# Engineering an antibody Fv against Pseudomonas HslU

The target is a Pseudomonas sequence annotated as HslU, the ATP-binding subunit of the ATP-dependent Hsl protease, and may represent a single domain.

Target sequence: MSKIASPVSQARDSYELVGRRIQRLIAAPGVQKVQVVTVARNDDESPEAWQQVLQEIEDTSGVRMERLESGAVRIGWREYCEA

The binder is an antibody Fv, made of heavy and light variable domains.

Starting design: VH: EVQLVESGGGLVQPGGSLRLSCEASEISFGFYDMNWVRQAPGKGLEWVSIIQLFSLTEYADSVKGRFTISRDNSKNTMYLQMNSLRAEDTAVYYCARQFNAGAFDFWGQGTLVTVSS VL: QSVLTQPPSVSAAPGQKVTISCSGSSSIIGYGYMSWYQQLPGTAPKLLIYDNNERPSGIPDRFSGSKSGTSATLGITGLQTGDEADYYCGTYDYIDLYTVFGGGTKLTVL

Predicted structure:
Amino acid sequence: MSKIASPVSQARDSYELVGRRIQRLIAAPGVQKVQVVTVARNDDESPEAWQQVLQEIEDTSGVRMERLESGAVRIGWREYCEA
Amino acid sequence: EVQLVESGGGLVQPGGSLRLSCEASEISFGFYDMNWVRQAPGKGLEWVSIIQLFSLTEYADSVKGRFTISRDNSKNTMYLQMNSLRAEDTAVYYCARQFNAGAFDFWGQGTLVTVSS
Amino acid sequence: QSVLTQPPSVSAAPGQKVTISCSGSSSIIGYGYMSWYQQLPGTAPKLLIYDNNERPSGIPDRFSGSKSGTSATLGITGLQTGDEADYYCGTYDYIDLYTVFGGGTKLTVL
């Protein structure tokens, strides 16, 4: 019999899945060269997890984030922020 | 001048614990991934752990379940909590800042951890 | 054992050229961007090459990097006694978030 994760564990898993996806997009070599990326929430991602990840990005020094009308966000860092 | 400074190394018995710190000066950890890399005496470099912006972490298999990496961006500081230490954990521990396609562009001078009876 | 393989040592005279190889599987080298580090005796590693063949500011052009297939190569020309050090290749898996280093190569300048 498999154990079902608790509601707290499921919320943290949702946050980590969104964060990992965005981190992989940010870490891609081509993105790292231009230091800006536009990301949107996937339909299968928790809206609450999405907002938590966006809040952590917004709280990070050296990052500029623009919320677009589509619901997507543009995230820039390092030289993009200084240009 | 940009520097990463590790601290918290020392002598500890097997089964003991230590907490390492890495503090950056003149640079922000900001949107950088931070890593611990260790080097046993006379041996090569061994990657230990990474922490990313969203506190996403990964560990070398040899330390999983015993070591915990964390960061406090407001203090520009990264930590490595090392529990259940073993003799094979004896090494100089470096913190390293990761940039551009995964290269480590800044390294601290290292802090020595000795695990010995 | 390291999944990136380097020769344990290489040697050459001052003024000569040397190459240091780093080989691995196509899944590691083919997807990864290679970096190279110099570690002078008693010091921390220092980045020499990133993105397979790029030099950070301050690294002289006598250091070069290349990648082909399952192999990466560090080239050093105009060898100086100050180049005597250990050299490591490394690559980062940004999907699974781990870094792999080669076993290191000791360069002796005779």

Residues are numbered sequentially along each chain, not by an antibody scheme. The site on the target is largely helical, mixing nonpolar residues such as I22, I26 and V53 with charged ones such as R20, R24 and E56. It also includes strand residues V63, I75 and W77 and loop residues such as S61 and R78.

All structures and binding outcomes here are computed predictions, not measurements. Each round mutates the parent, meaning the best design so far.

## Round 1: heavy G30T and L53N

After heavy G30T and L53N, the binder is predicted to hold the target more loosely than the parent does. One mutation replaces a flexible glycine in CDR-H1, and the other makes a CDR-H2 position polar. Neither design can be placed reliably on the target, so contacts cannot explain the loss. Both mutations are dropped.

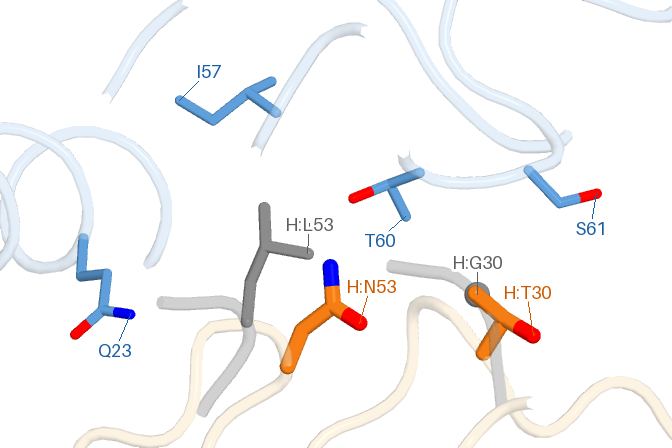
Heavy G30T and L53N with target Q23, I57, T60 and S61, showing old side chains in gray, new ones in orange and target residues in blue. In every panel, a dashed line is a polar contact in that particular model; only those that persist from model to model count as bonds in the text.

## Round 2: heavy F31Q and L53N

For predicted binding, heavy F31Q with L53N is detrimental. Both exchange a hydrophobic side chain for an amide, in CDR-H1 and CDR-H2 respectively. Losing nonpolar surface may matter, but there is no dependable complex to check this against. The parent stays.

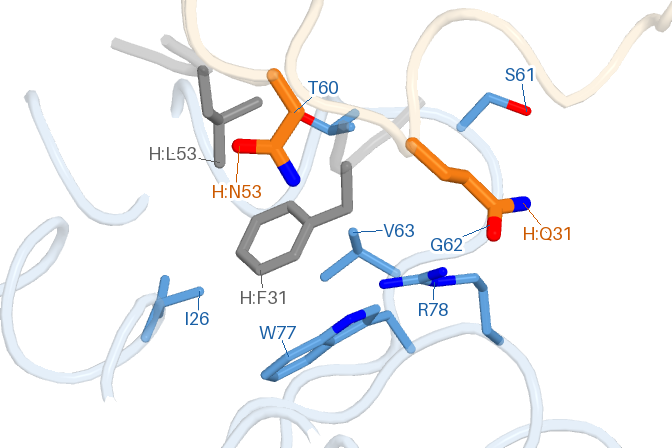
Heavy F31Q and L53N with target I26, T60, S61, G62, V63, W77 and R78.

## Round 3: light Y33F

The binder with light Y33F is expected to roughly match the parent. This CDR-L1 mutation removes a hydroxyl and keeps the ring. With the docking still uncertain, the result says little about either group, and tyrosine is retained.

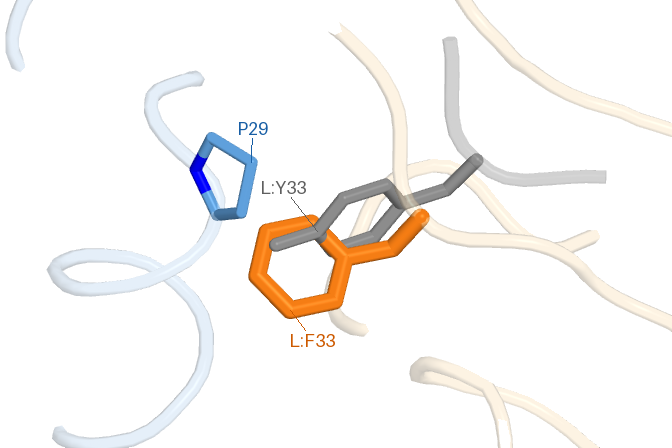
Light Y33F with target P29.

## Round 4: heavy L53N

The heavy L53N variant is modelled as engaging the target less strongly than the parent, and is discarded. Again no contacts can be trusted. Replacing this leucine with a polar residue of similar size is unfavorable by itself, so it could account for the losses in rounds 1 and 2.

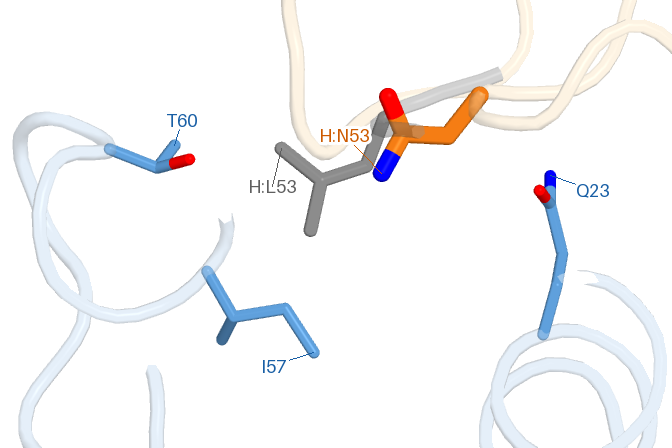
Heavy L53N with target Q23, I57 and T60.

## Round 5: heavy F99E and A101P

Our model estimates that heavy F99E and A101P together boost binding greatly. With these CDR-H3 mutations, the Fv takes up a well-defined position for the first time. Heavy E99 grazes target R78, while heavy P101 makes no consistent contact.

The acid may complement the arginine's charge, and proline may stiffen the loop, but such sparse contacts do not explain so large a gain. Both mutations enter the new parent.

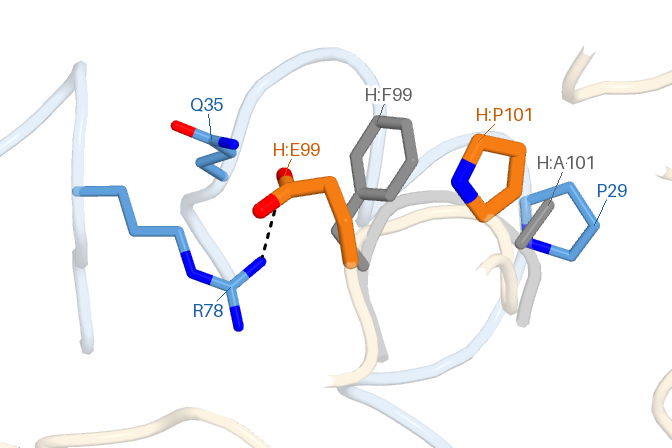
Heavy F99E and A101P with target P29, Q35 and R78.

## Round 6: heavy L56A and Q98N

After heavy L56A and Q98N, the predicted hold on the target is far looser than the parent's. In the parent, heavy L56 in CDR-H2 rests against target R20 and Q23, and heavy Q98 in CDR-H3 just reaches target R78. The variant has no reliable placement, perhaps because the shorter side chains cannot span those distances. It is rejected.

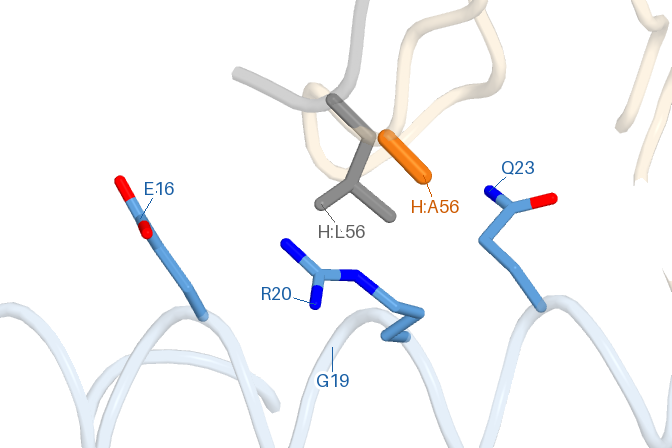
Heavy L56A with target E16, G19, R20 and Q23.

## Round 7: heavy S28L and S55G

For computed binding, heavy S28L with S55G is severely detrimental. Heavy S28 in CDR-H1 hydrogen-bonds to target S61, and heavy S55 in CDR-H2 brushes target R12 and E16. A leucine side chain cannot make that bond, and glycine may loosen its loop. Either could explain why the variant's docking becomes uncertain, and both serines stay.

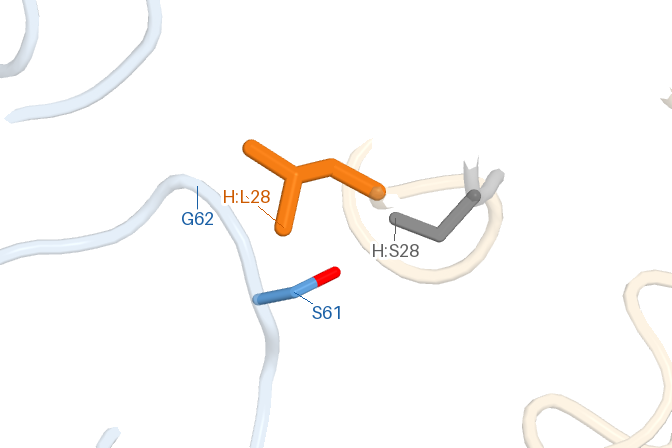
Heavy S28L with target S61 and G62, the variant overlaid on the parent's pose.

## Round 8: heavy L56G and light Y94I

The binder with heavy L56G and light Y94I is predicted to fall far short of the parent. Glycine removes the side chain lying against target R20 and Q23, while isoleucine replaces a CDR-L3 ring covering target A27, A28 and P29. No clear complex remains, and the pair is dropped. Shortening heavy L56 again accompanies a large loss, though again with a second mutation.

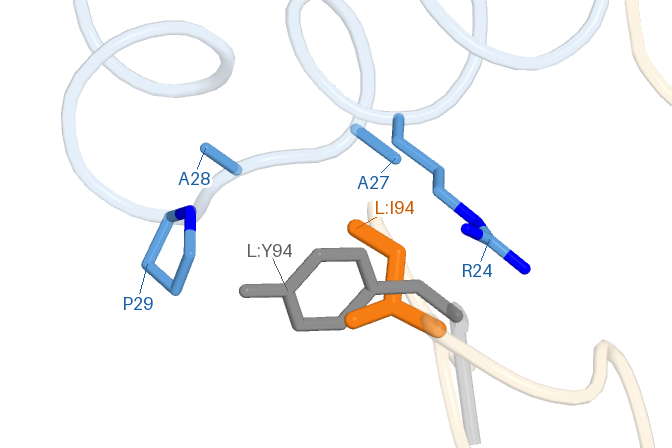
Light Y94I with target R24, A27, A28 and P29, the variant overlaid on the parent's pose.

## Round 9: heavy L53H and light D51Y

The variant with heavy L53H and light D51Y is expected to engage the target far less strongly than the parent. Heavy L53 leans on target T60, and light D51 in CDR-L2 forms a salt bridge with target K33. Histidine makes the first position more polar, and tyrosine removes the charge from the second. Either may leave the variant without a settled orientation, and neither is kept.

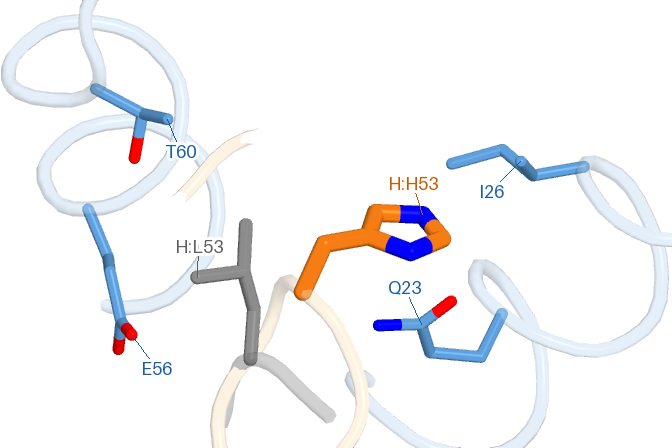
Heavy L53H with target Q23, I26, E56 and T60, the variant overlaid on the parent's pose.

## Round 10: heavy F31P and light Y94R

The model estimates that heavy F31P and light Y94R sharply diminish binding. Heavy F31 sits in a mostly hydrophobic patch of target I26, T60, V63 and W77, which proline probably cannot fill. Light Y94R brings a charge to the position facing nonpolar target A27, A28 and P29. The variant cannot be docked with confidence and is set aside.

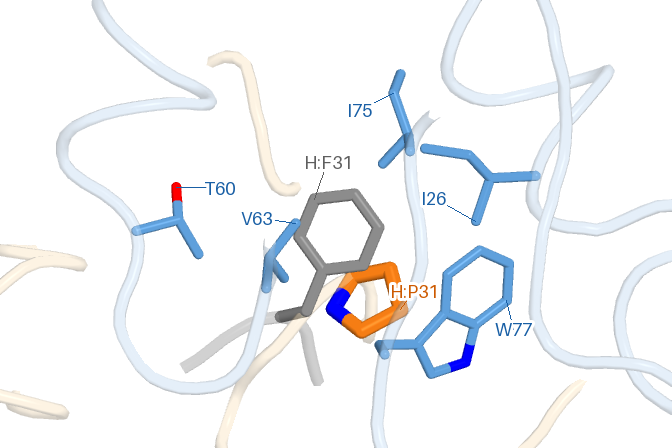
Heavy F31P with target I26, T60, V63, I75 and W77.

## Round 11: heavy Q52H

After heavy Q52H, the binder is modelled as holding the target more loosely than the parent does. This CDR-H2 position still meets target Q23, but other contacts shift. Heavy E58 gains a salt bridge to target R20 and light L97 reaches target Q23, while heavy F54 loses its packing against target Q23 and light I95 against target R24. The rigid ring may fit less easily than glutamine, which is retained.

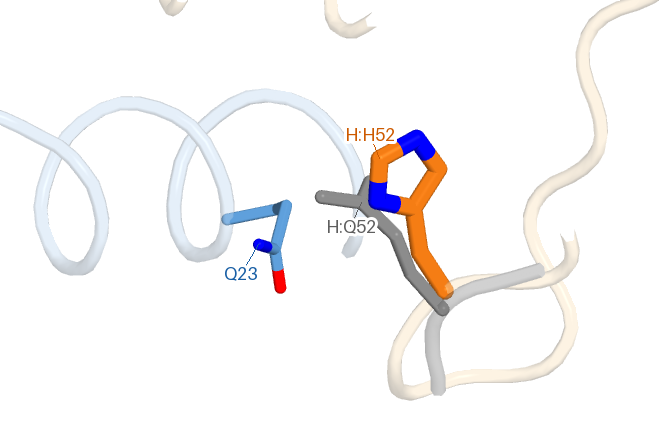
Heavy Q52H with target Q23.

## Round 12: heavy G30P and F54P

For predicted binding, heavy G30P with F54P is highly detrimental. Heavy G30 skims target T60 and S61. Heavy F54 in CDR-H2 nestles among target Y15, G19, Q23, V53, E56 and I57, and its backbone hydrogen-bonds to target E56. Proline restricts the backbone and lacks an amide hydrogen, so it could distort either loop or break that bond. The variant has no dependable pose and is dropped.

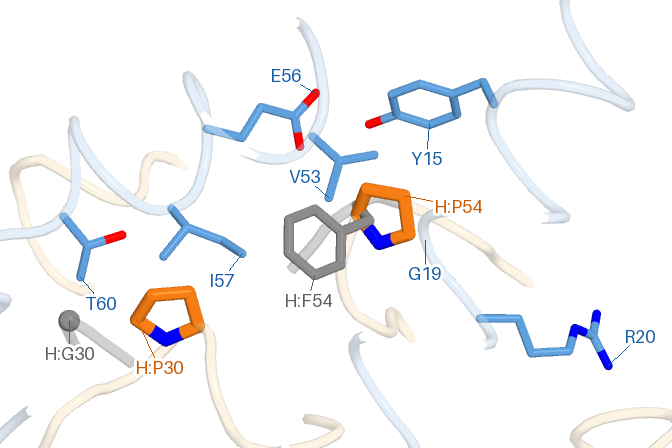
Heavy G30P and F54P with target Y15, G19, R20, V53, E56, I57 and T60.

## Round 13: heavy F29N

The binder with heavy F29N is predicted to outbind the parent. Phenylalanine at this CDR-H1 position has no lasting contact, whereas asparagine hydrogen-bonds to target S61, lies against G62 and makes a backbone hydrogen bond to R78. Nearby, heavy G30 gains a main-chain bond with target S61, and heavy F31 a backbone bond to target R78.

In exchange, heavy S28 releases target S61, heavy Y32 leaves target R78, and heavy L53 moves from target T60 to E56. A small amide appears to suit this polar target loop, and the mutation is carried forward.

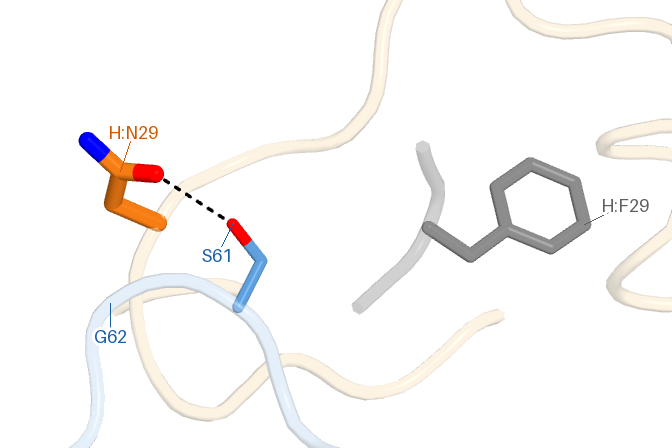
Heavy F29N with target S61 and G62, the parent overlaid on the variant's pose.

## Round 14: heavy I27L and F54K

The variant with heavy I27L and F54K is computed to engage the target about as strongly as the parent. Heavy position 27 loses a marginal contact with target S61. Heavy K54 keeps the packing and backbone bond to target E56 but gives up the ring's other contacts, and heavy G30 and F31 lose some of theirs.

New backbone bonds from heavy S55 to target R12 and heavy T57 to target R20 may compensate, along with heavy L56 meeting target G19. The parent is unchanged.

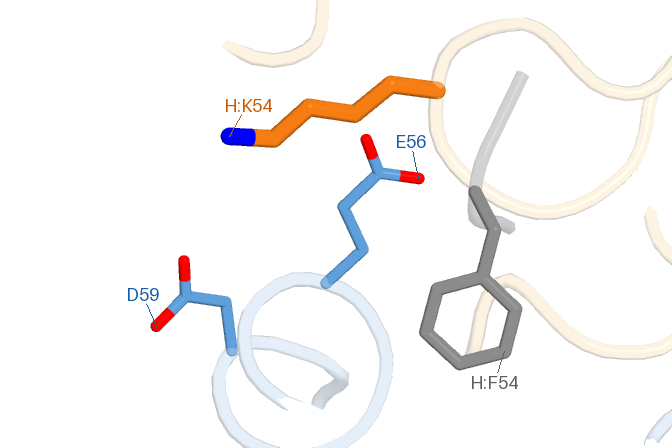
Heavy F54K with target E56 and D59, the parent overlaid on the variant's pose.

## Round 15: heavy N100P and light G32F

Our model estimates that heavy N100P and light G32F boost binding. Neither original residue contacts the target consistently. Afterward, heavy P100 only grazes target Q32, light F32 has no steady partner, and heavy F31 and E99 lose backbone bonds to target R78.

These contacts do not explain the gain. A second proline might help pre-shape CDR-H3, but the mutations are not tested separately. Both join the parent.

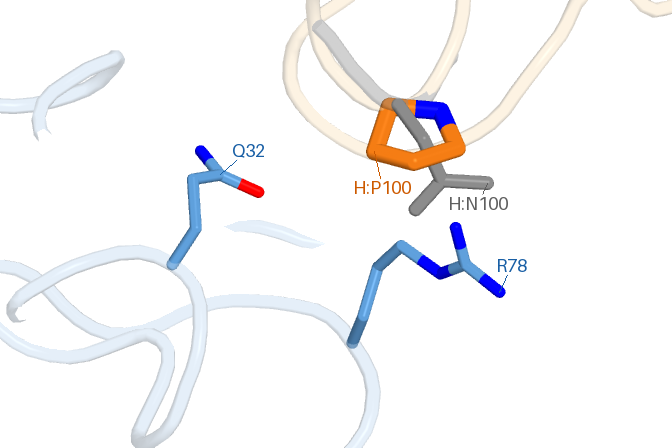
Heavy N100P with target Q32 and R78.

## Round 16: heavy F54V and light Y33K

After heavy F54V and light Y33K, the expected hold is far looser than the parent's, and the docking is no longer clear. Short, branched valine may serve less well against the target's helices than the longer phenylalanine or lysine. Light Y33K also removes a tyrosine that hydrogen-bonds to the backbone of target A27 and rests on P29. Either could be responsible, and both are rejected.

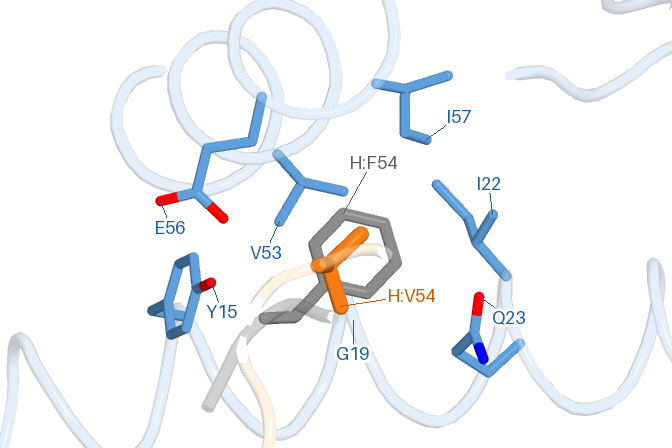
Heavy F54V with target Y15, G19, I22, Q23, V53, E56 and I57.

## Round 17: heavy Q52Y

For modelled binding, heavy Q52Y is strongly detrimental. Tyrosine still touches target Q23, and heavy E58 gains a salt bridge to target R20. However, heavy F31 shifts from target I26 and V63 toward S61 and G62, and heavy G30 loses its main-chain bond with target S61. As with histidine, a ring here seems to disturb packing elsewhere. Glutamine stays.

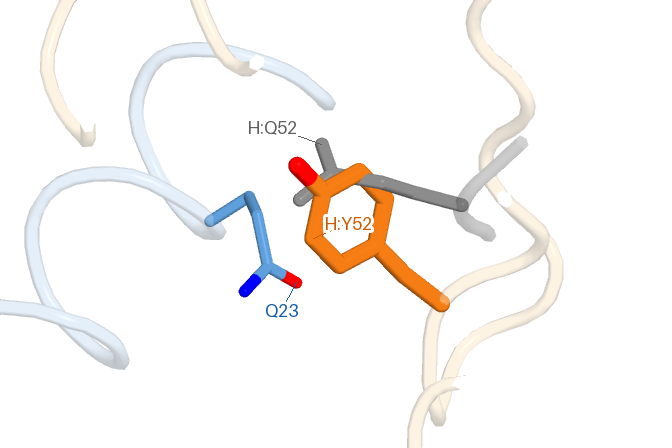
Heavy Q52Y with target Q23.

## Round 18: heavy N29F and P101A

The binder with heavy N29F and P101A is predicted to underperform the parent by a wide margin. Both restore starting residues. One removes the amide bonded to target S61, and the other a proline that now lies against target A27 and Q32. The variant loses its defined placement and is discarded, with each mutation's share unresolved.

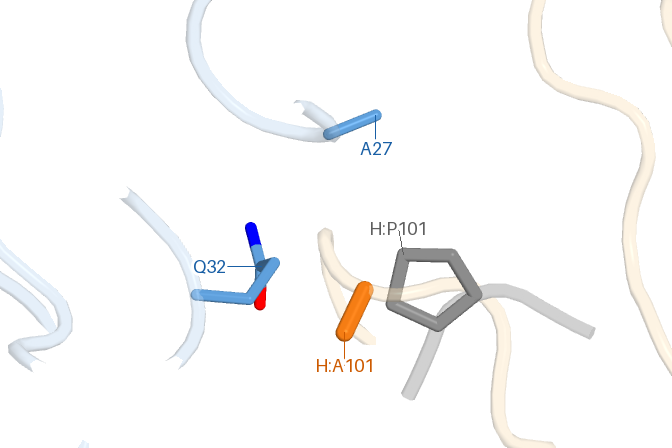
Heavy P101A with target A27 and Q32.

## The design with heavy F29N, F99E, N100P, A101P and light G32F

The best design is the parent established in round 15. It has a confidently modelled interface and is predicted to bind far better than the starting Fv.

Final design: VH: EVQLVESGGGLVQPGGSLRLSCEASEISNGFYDMNWVRQAPGKGLEWVSIIQLFSLTEYADSVKGRFTISRDNSKNTMYLQMNSLRAEDTAVYYCARQEPPGAFDFWGQGTLVTVSS VL: QSVLTQPPSVSAAPGQKVTISCSGSSSIIGYFYMSWYQQLPGTAPKLLIYDNNERPSGIPDRFSGSKSGTSATLGITGLQTGDEADYYCGTYDYIDLYTVFGGGTKLTVL

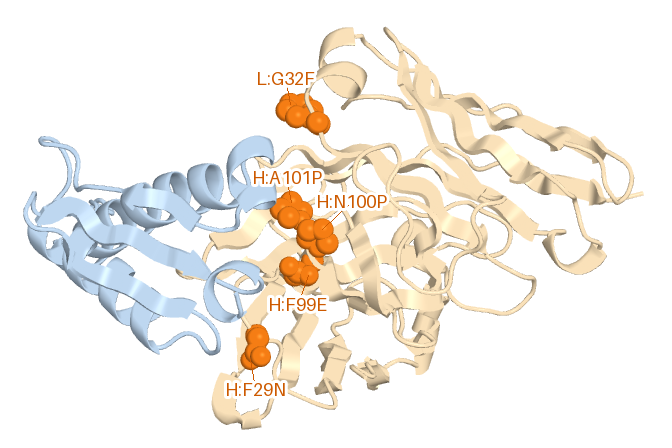
The whole final complex, with the target pale blue, the binder pale orange and side chains that differ from the start as orange spheres.

## What this target wants from a binder

The predictions favor hydrophobic anchors bordered by polar contacts. Aromatic heavy F31 fits against target I26, V63, I75 and W77. Heavy F54 spans the helical surface around target Y15, I22 and I57, flanked by heavy L53 and L56, although lysine can replace it alongside heavy I27L. Light Y33 and Y94 lay their rings over the target's A27 to P29 stretch.

Among polar contacts, the predictions favor a small amide at heavy 29 for target S61, supported by the backbone of heavy G30, and flexible glutamine at heavy 52 against target Q23. Acids meet the arginines, with heavy E99 pairing with target R78 and light D96 with target R24. Prolines at heavy 100 and 101 each belong to a favorable pair of mutations.

The clearest things to avoid are rings at heavy 52 and, at least in the starting design, asparagine at heavy 53. Less certainly, because the evidence comes from paired mutations, the predictions also disfavor shortening heavy L56, replacing light Y33 or Y94 with nonaromatic residues, valine at heavy 54, and proline at heavy 30, 31 or 54.